Interviewer: The target is thermostable hemolysin from Enterobacter kobei: MPPYTLKWLHGEYEQNDISALIRENYQQVYQASISRCMPWLIGLYDANGELKAASGVHIASQGSLYLEKYLDSPIEVTLSSRLSQSVSRAAIVEIGNFAARDGASARIMFAALCQVLTEYQFSWIVFTGTKKIRNTFHRLNLNPILIMPANPARLGNDAHEWGKYYQYDPQIMAGELAGGHSALRKVRTSS

The starting minibinder is: MKKKVKFLLEITYNPEKNTVEVKVTIDIDGKKKSFRRKFNTKKQKRKLRLFLRDVFALFLKLVR

Predicted starting complex, target first:
């Protein structure tokens, strides 16, 4: 497998080929004009320095998560109740703003992202996943649990910025980050 | 609002050589500082993990 670089950034640092790819993908796929990306941006670059995939990250202990707009309770309460176990908000991170030029790049990026998040304090990723994104996680042998549909009625007028996104069956999902090393070993190239 | 902090973490994995290079760049109000480390992914797994943990902890402190 050729070399690759994962960039993780915050702020207006030399940007924003990452945010540009995210907005371009949302516009082309969903006809969506999202107003802002998540505060932390991740990009996967190939050996030639070309950006191949991107994602946003929102750390739950640093503020309200976007997907909490769909919930009646904070994510840590919802998740703790669903799992019948105590889940600390400090252990939760939301991922989203997914964009990729191809499926293999998306899988490499998600595996690398999960590895990094596991190493440092996070036990749970939460995300709003379209059918395609949910299938990607299953192919990585990352079997997230289904929480509930992402109901656009909860957004009111803000749902307009998402274009046709809700036609792609987005669901709120949670995945446990169990030993981040195994995620990298299960990265597969799509064919 | 007062100081602008930018942070960039670059993790370059070379599977054929079993190496990872980690480069960190911090920019505070236009003044950049960078440092980097290289690891063997098979022989130095614990050292790599601890280094990334420390970098991420620094990350969270700088952007609060």
């Amino acid at each position: 497998m050729p070399p690759y670089t994962l960039k993780w950034l915050h702020g207006e640092y030399e940007q924003n080929d990452i945010s540009a790819l995210i907005r371009e993908n949302y516009q082309q796929v969903y006809q969506a004009s999202i107003s802002r990306c998540m505060p932390w941006l991740i990009g996967l670059y190939d050996a030639n320095g070309e950006l191949k995939a991107a994602s946003g990250v929102h750390i739950a202990s640093q503020g309200s998560l976007y997907l909490e707009k769909y919930l009646d309770s904070p994510i840590e309460v919802t998740l703790s109740s669903r799992l019948s176990q105590s889940v600390s908000r400090a252990a939760i991170v939301e991922i989203g703003n997914f964009a990729a030029r191809d499926g293999a790049s998306a899988r490499i990026m998600f595996a690398a992202l999960c590895q990094v998040l596991t190493e440092y304090q996070f036990s749970w990723i939460v995300f709003t996943g379209t059918k395609k994104i949910r299938n990607t996680f299953h192919r990585l042998n990352l079997n997230p649990i289904l929480i509930m549909p992402a109901n656009p009625a909860r957004l009111g007028n803000d749902a307009h910025e998402w274009g046709k996104y809700y036609q792609y069956d987005p669901q709120i999902m949670a995945g446990e980050l169990a030993g981040g090393h195994s995620a990298l070993r299960k990265v597969r190239t799509s064919s | 609002m007062k100081k602008k902090v930018k942070f960039l973490l670059e993790i370059t994995y070379n599977p054929e050589k079993n190496t990872v290079e980690v480069k960190v760049t911090i920019d505070i109000d236009g003044k950049k500082k960078s440092f980097r480390r290289k690891f063997n992914t098979k022989k130095q797994k614990r050292k790599l993990r601890l280094f990334l943990r420390d970098v991420f902890a620094l990350f969270l402190k700088l952007v609060r």

Designer: All structures and binding effects described here are computed predictions, not laboratory measurements.

Interviewer: Does the E16D/V63K variant enhance binding of the binder to the target?

Designer: No, predicted binding is essentially unaltered. In the binder's loop, Asp16 hydrogen-bonds to the backbone of target Met1, which Glu16 only grazes. In its helix, Lys63 rests against target His10, as valine does. The new bond brings no evident benefit, and the starting design remains the current lead.

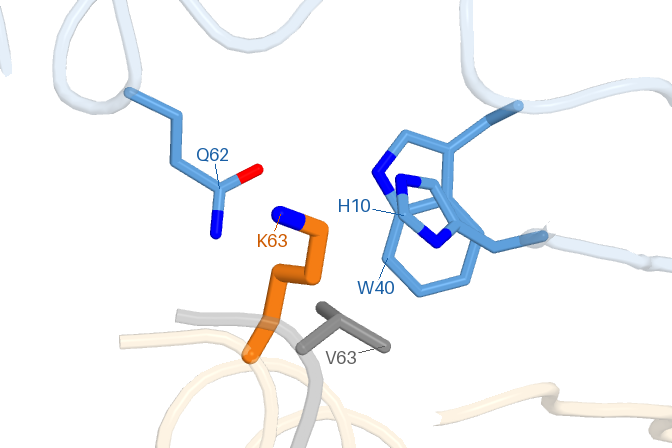
V63K is shown with the old side chain gray, the new one orange, and target His10, Trp40 and Gln62 blue. Each close-up shows one of several predicted models, with close polar atoms joined by dashes; some don't hold up in repeat predictions, and the text doesn't count them.

Interviewer: Characterise the binding outcome of L8I/L9H.

Designer: Impaired binding is predicted. On the binder's first strand, Ile8 keeps leucine's contact with target Lys7. Binder His9 retains the backbone pairing and packing with target Trp8 and adds a hydrogen bond to target Tyr120. A polar ring may be costly to bury there, though the two replacements are not separated.

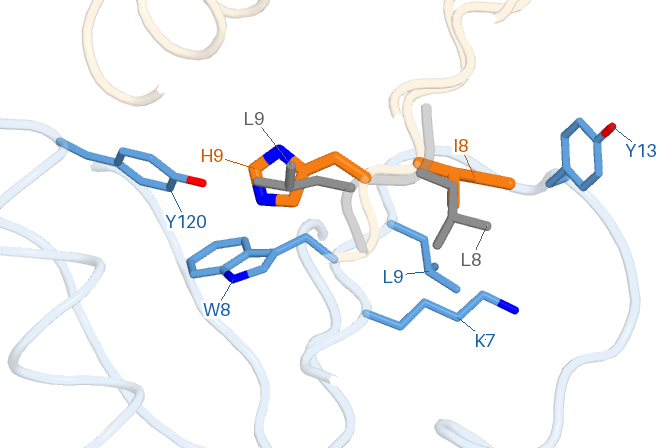
L8I/L9H is shown beside target Lys7, Trp8 and Tyr120.

Interviewer: Weaker or stronger: the binder with L9M/E10A?

Designer: Stronger, by prediction, and this becomes the current lead. Binder Met9 preserves leucine's backbone bonding and packing with target Trp8, while Ala10 largely gives up glutamate's contact with target Lys7. Flexible methionine may fit the aromatic ring better, but the contacts do not explain the gain or show which replacement supplies it.

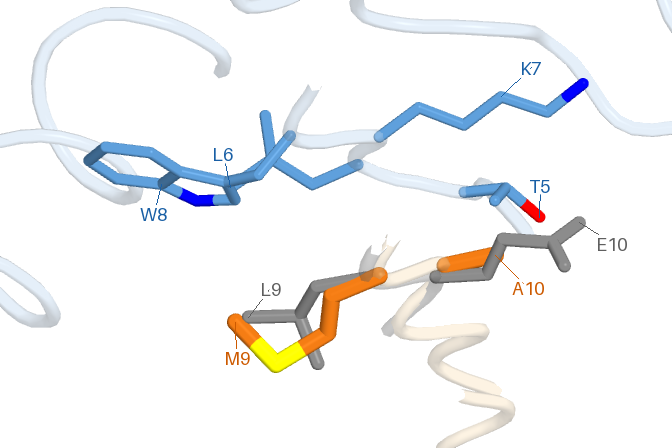
L9M/E10A is shown opposite target Thr5, Leu6, Lys7 and Trp8.

Interviewer: Does adding L8G/I11Y enhance binding?

Designer: No, it reduces predicted binding. Binder Gly8 loses leucine's contact with target Lys7. Binder Tyr11 keeps the backbone bond to target Leu6 and reaches target Tyr4, while nearby loop contacts rearrange. Glycine may loosen the strand, or the larger tyrosine may disturb its fit.

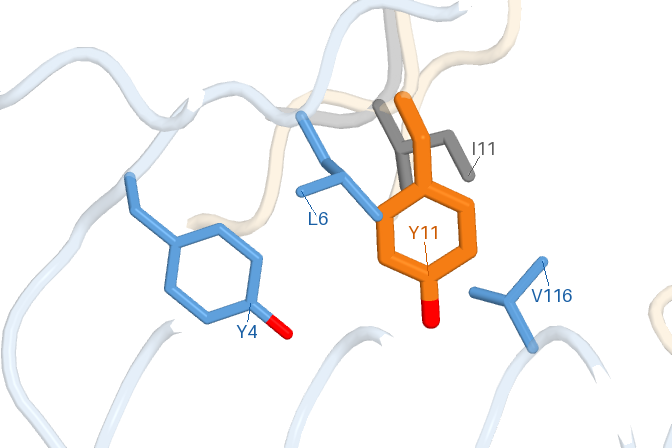
I11Y is shown with target Tyr4, Leu6 and Val116.

Interviewer: What is the binding outcome of E16A/V63I?

Designer: Binding is predicted to be about unchanged. Binder Ala16 gives up most of glutamate's contact with target Met1, and Ile63 lies against target His10 just as valine does. The glutamate side chain appears dispensable, but the current lead stays as it is.

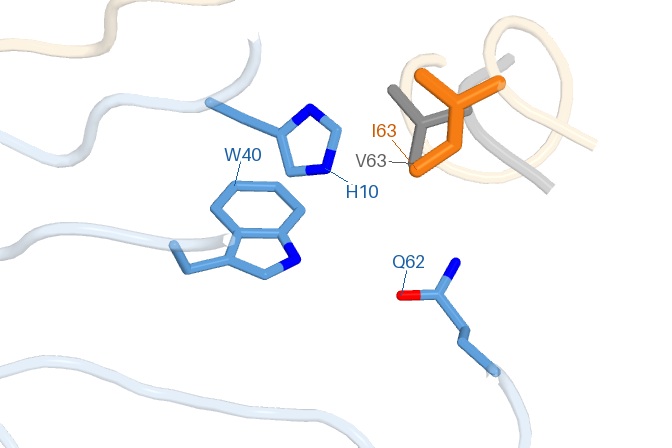
V63I is shown near target His10, Trp40 and Gln62.

Interviewer: Weaker or stronger with F7W/A57L?

Designer: Weaker, as modelled. Binder Trp7 reproduces phenylalanine's contacts with target Trp8 and Trp40 and its backbone bond to target His10. In the binder's helix, Leu57 loses alanine's contact with target Tyr120, and Leu60 comes away from target Ile59 and Tyr120. Extra bulk at either replaced position may keep the helix from settling.

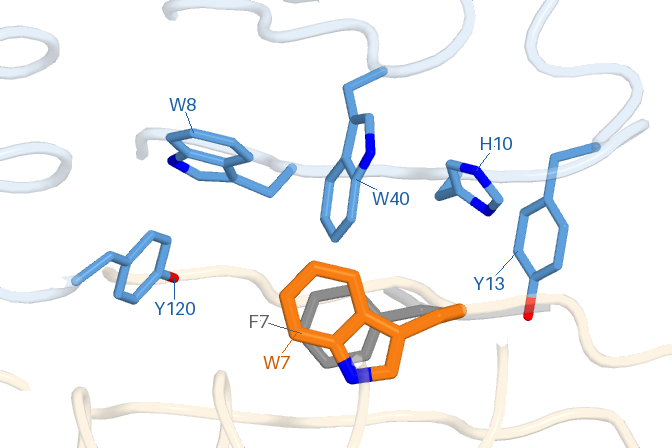
F7W is shown among target Trp8, His10, Trp40 and Tyr120.

Interviewer: Does I11L/L60N enhance binding?

Designer: No, computed binding is much the same. Binder Leu11 maintains the backbone bond to target Leu6. Binder Asn60 exchanges leucine's hydrophobic contacts with target Trp40, Ile59 and Tyr120 for a hydrogen bond to target Gln62, which may compensate. The salt bridge from binder Arg49 to target Glu119 also disappears without a net penalty.

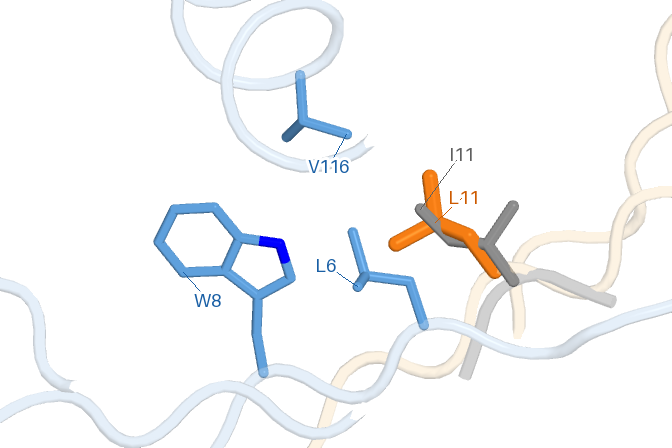
I11L is shown with target Leu6, Trp8 and Val116.

Interviewer: Characterise the outcome of L8T/M9K.

Designer: Predicted binding is impaired. Binder Thr8 still meets target Lys7 and adds target Leu9. Binder Lys9 stays paired with target Trp8 and hydrogen-bonds to target Tyr120, but the binder's helix loses contacts with both, along with its salt bridge. As with histidine, a hydrogen bond may not repay placing a polar group among aromatic rings.

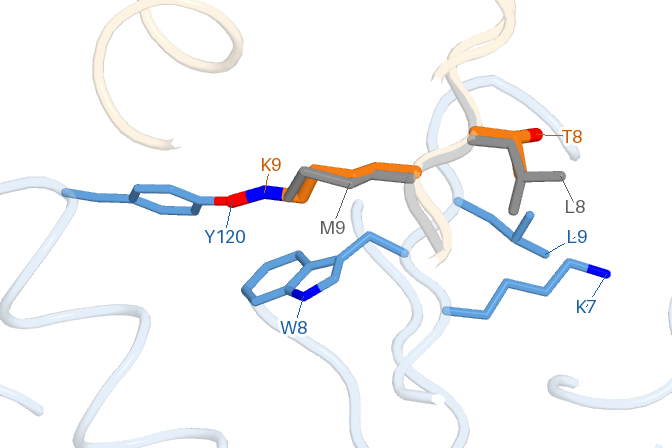
L8T/M9K is shown beside target Lys7, Trp8, Leu9 and Tyr120.

Interviewer: Weaker or stronger: the binder with M9V/A10K?

Designer: Weaker, in the prediction. Binder Val9 keeps the backbone bond to target Trp8 but loses the packing against it, and binder Ala57 and Leu60 leave target Tyr120. Binder Lys10 contacts target Lys7, which alanine hardly reaches. Valine may be too short, and neighbouring positive charges may add a penalty.

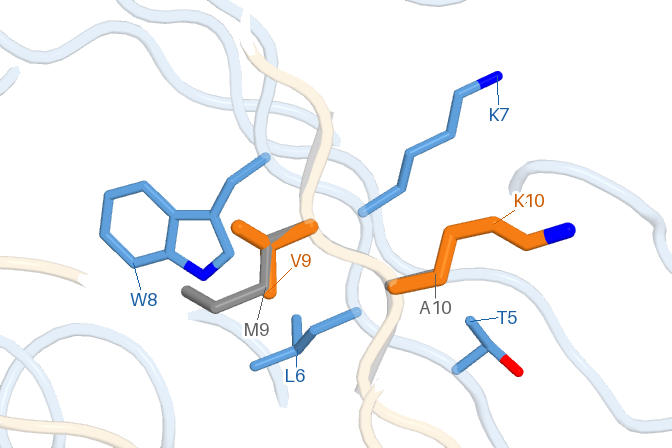
M9V/A10K is shown opposite target Thr5, Leu6, Lys7 and Trp8.

Interviewer: Does E16T/L60Y enhance binding?

Designer: No, it is expected to reduce binding. Binder Tyr60 lies against target Gln62 in place of leucine's partners, target Trp40, Ile59 and Tyr120. Binder Thr16 only brushes target Met1. The Asn60 variant tolerates losing those same contacts, so tyrosine's bulk is a plausible cause, though threonine could contribute.

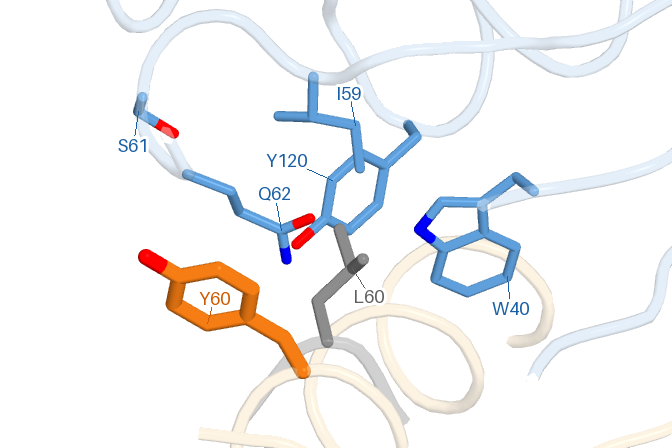
L60Y is shown with target Trp40, Ile59, Gln62 and Tyr120.

Interviewer: How would you characterise binding with R53I/R64Y?

Designer: Impaired, according to the prediction. In the binder's helix, Ile53 settles against target Glu119, and terminal Tyr64 contacts and hydrogen-bonds to target Gln62, whereas both arginines make only glancing contact. Binder Leu60 loses target Ile59. Removing a positive charge near the target's glutamate might hurt, but the contacts give no clear explanation.

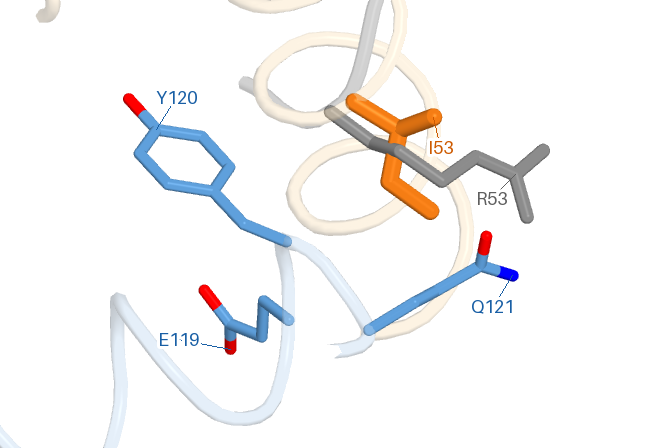
R53I is shown near target Glu119, Tyr120 and Gln121.

Interviewer: Weaker or stronger with V5I/L8T?

Designer: Neither, as modelled. Binder Ile5, like valine, only skims target His10 and Gly11. Binder Thr8 keeps the contact with target Lys7 and adds target Leu9. Threonine's tolerance here suggests that M9K is the main liability in the L8T/M9K round.

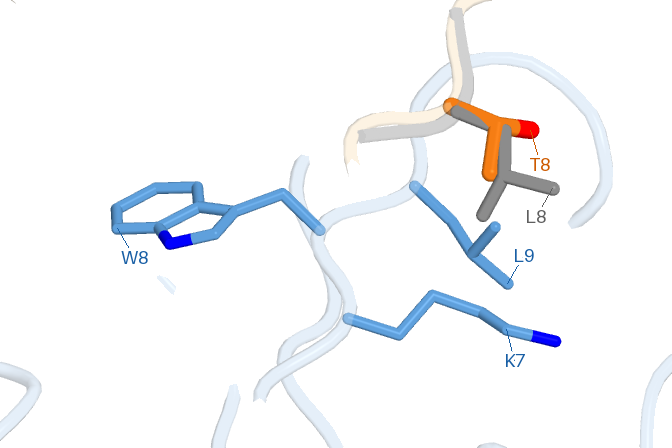
L8T is shown beside target Lys7, Trp8 and Leu9.

Interviewer: Does the E16R/F56L variant enhance binding?

Designer: No, predicted binding falls. From the binder's helix, Phe56 spans target Trp8, Trp40, Val116 and Tyr120, while leucine reaches only Tyr120. Binder Arg16 also retains little contact with target Met1. Losing a broad ring from this hydrophobic patch seems the likelier cause, although it is not isolated.

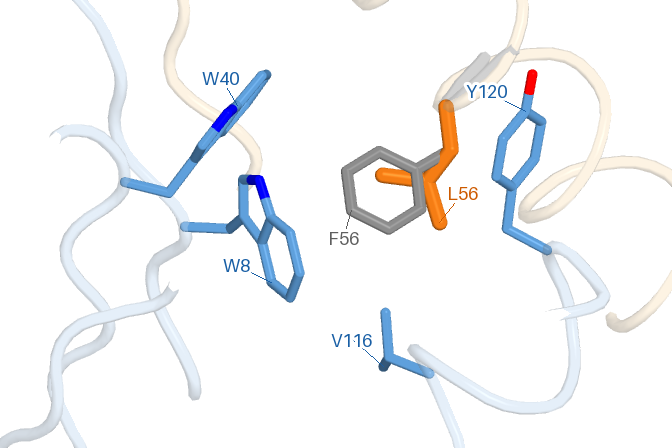
F56L is shown among target Trp8, Trp40, Val116 and Tyr120.

Interviewer: Characterise the binding outcome of F7I/A10N.

Designer: Improved binding is predicted, so both replacements enter the current lead, alongside Met9. Binder Ile7 gives up phenylalanine's contact with target Trp8 but keeps target Trp40 and the backbone bond to target His10. Binder Asn10 rests on target Thr5, which alanine scarcely meets, and binder Val63 gains target Trp40. Compact, strand-favoring isoleucine may let the helix approach, while asparagine may suit its polar neighbour. Either could account for the gain.

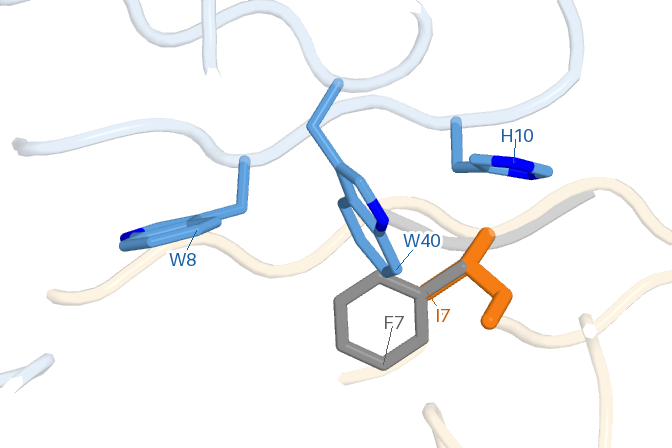
F7I is shown with target Trp8, His10 and Trp40.

Interviewer: Weaker or stronger: that binder with P15I/E16R?

Designer: Weaker, by prediction. Binder Pro15 and Glu16 both lean on target Met1, and their replacements hardly reach it. Binder Arg49 also loses its salt bridge to target Glu119. Proline's rigidity may help shape this loop, although Arg16 could share responsibility.

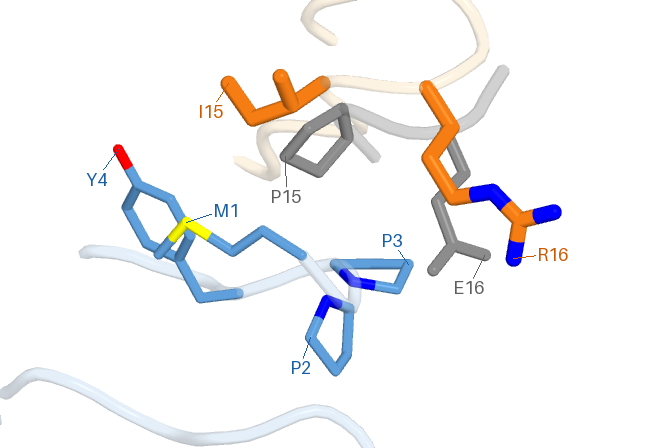
P15I/E16R is shown near target Met1, Pro2, Pro3 and Tyr4.

Interviewer: Does E16K/R64K enhance binding?

Designer: No, modelled binding is about the same. Binder Lys16 loses most of the contact with target Met1, and Lys64, like arginine, only grazes target Gln62. Charge reversal at binder position 16 seems tolerable, which points toward proline's loss in the previous round.

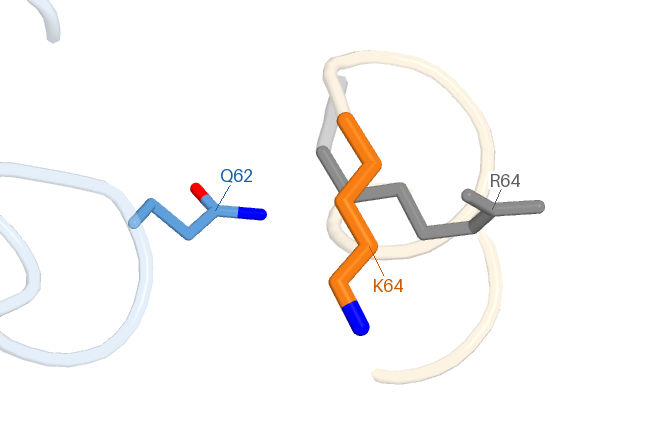
R64K is shown beside target Gln62.

Interviewer: Characterise binding with L8W/E16T.

Designer: It is impaired in the prediction. The binder's new Trp8 lies against target Leu9 instead of leucine's partner, target Lys7. Binder Thr16 trades packing against target Met1 for a hydrogen bond to its backbone. The large ring may fit the strand pairing poorly, but threonine's part is unresolved.

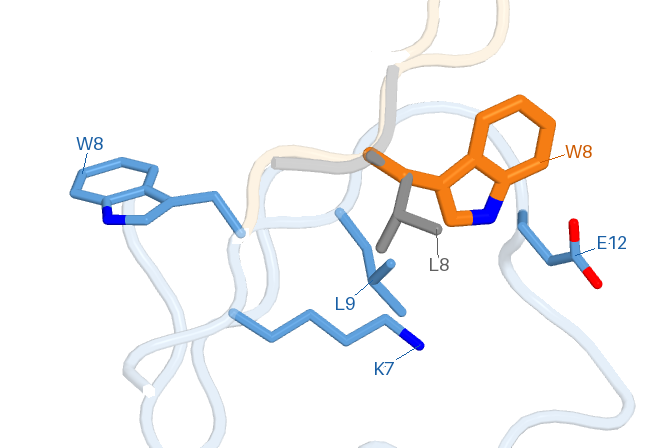
L8W is shown with target Lys7, Trp8, Leu9 and Glu12.

Interviewer: Weaker or stronger with K6E/R64Y?

Designer: Weaker, as computed. Binder Lys6 forms a salt bridge with target Glu12, whereas Glu6 sits against target Glu12 and Tyr13, bringing like charges together. Binder Tyr64 makes fuller contact with target Gln62, and Val63 loses target Trp40. Repulsion is a reasonable inference, but Tyr64 also appears in another unfavorable variant.

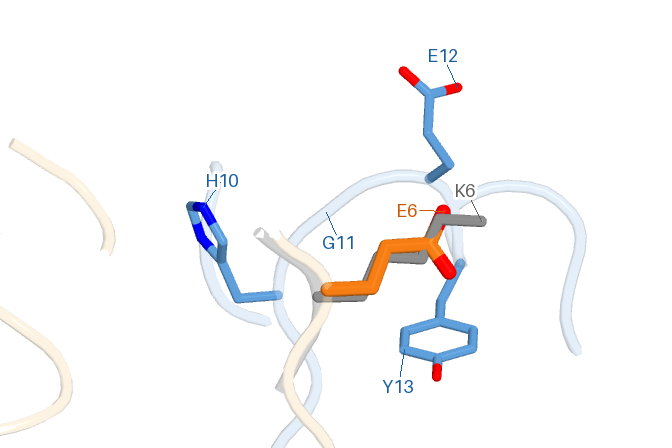
K6E is shown near target His10, Gly11, Glu12 and Tyr13.

Interviewer: Which design is best overall?

Designer: The one carrying F7I/L9M/E10N relative to the start. It is predicted to bind far better than the starting design, and its interface is modelled with confidence.

Its sequence is: MKKKVKILMNITYNPEKNTVEVKVTIDIDGKKKSFRRKFNTKKQKRKLRLFLRDVFALFLKLVR

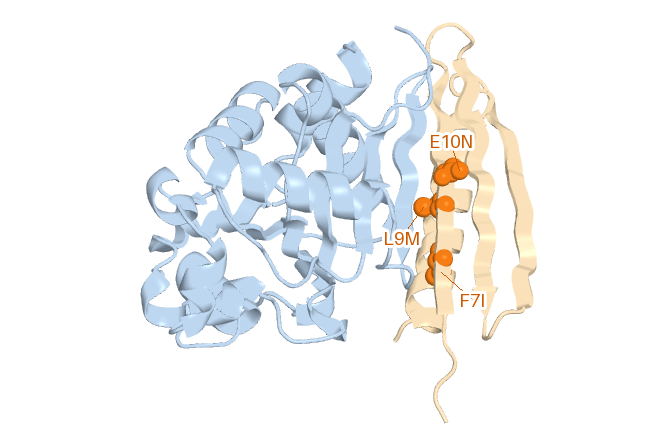
The final complex is shown with the target pale blue, the binder pale orange, and the F7I/L9M/E10N side chains as orange spheres.

Interviewer: What does this target want from a binder?

Designer: The predictions favor a strand whose positions 7, 9, 11 and 13 pair through the backbone with target His10, Trp8, Leu6 and Tyr4, with a helix covering the aromatic patch around target Trp8, Trp40 and Tyr120. Because the replacements come in pairs, individual preferences remain inferences.

On the binder's strand, they favor compact, hydrophobic Ile7, flexible, nonpolar Met9 and neutral Asn10, with a medium-sized residue at 8 and positive Lys6 facing target Glu12. They also favor keeping the binder's rigid Pro15, aromatic Phe56 and small Ala57. Binder position 60 accommodates leucine or asparagine, and positions 16 and 63 tolerate several side chains.

They disfavor histidine, lysine or short valine at binder position 9, glycine or tryptophan at 8, and a negative charge at 6. Added bulk at 7, 11, 57 or 60, or tyrosine at 64, also accompanies weaker predicted binding. An extra hydrogen bond is not, by itself, a sign of a better design.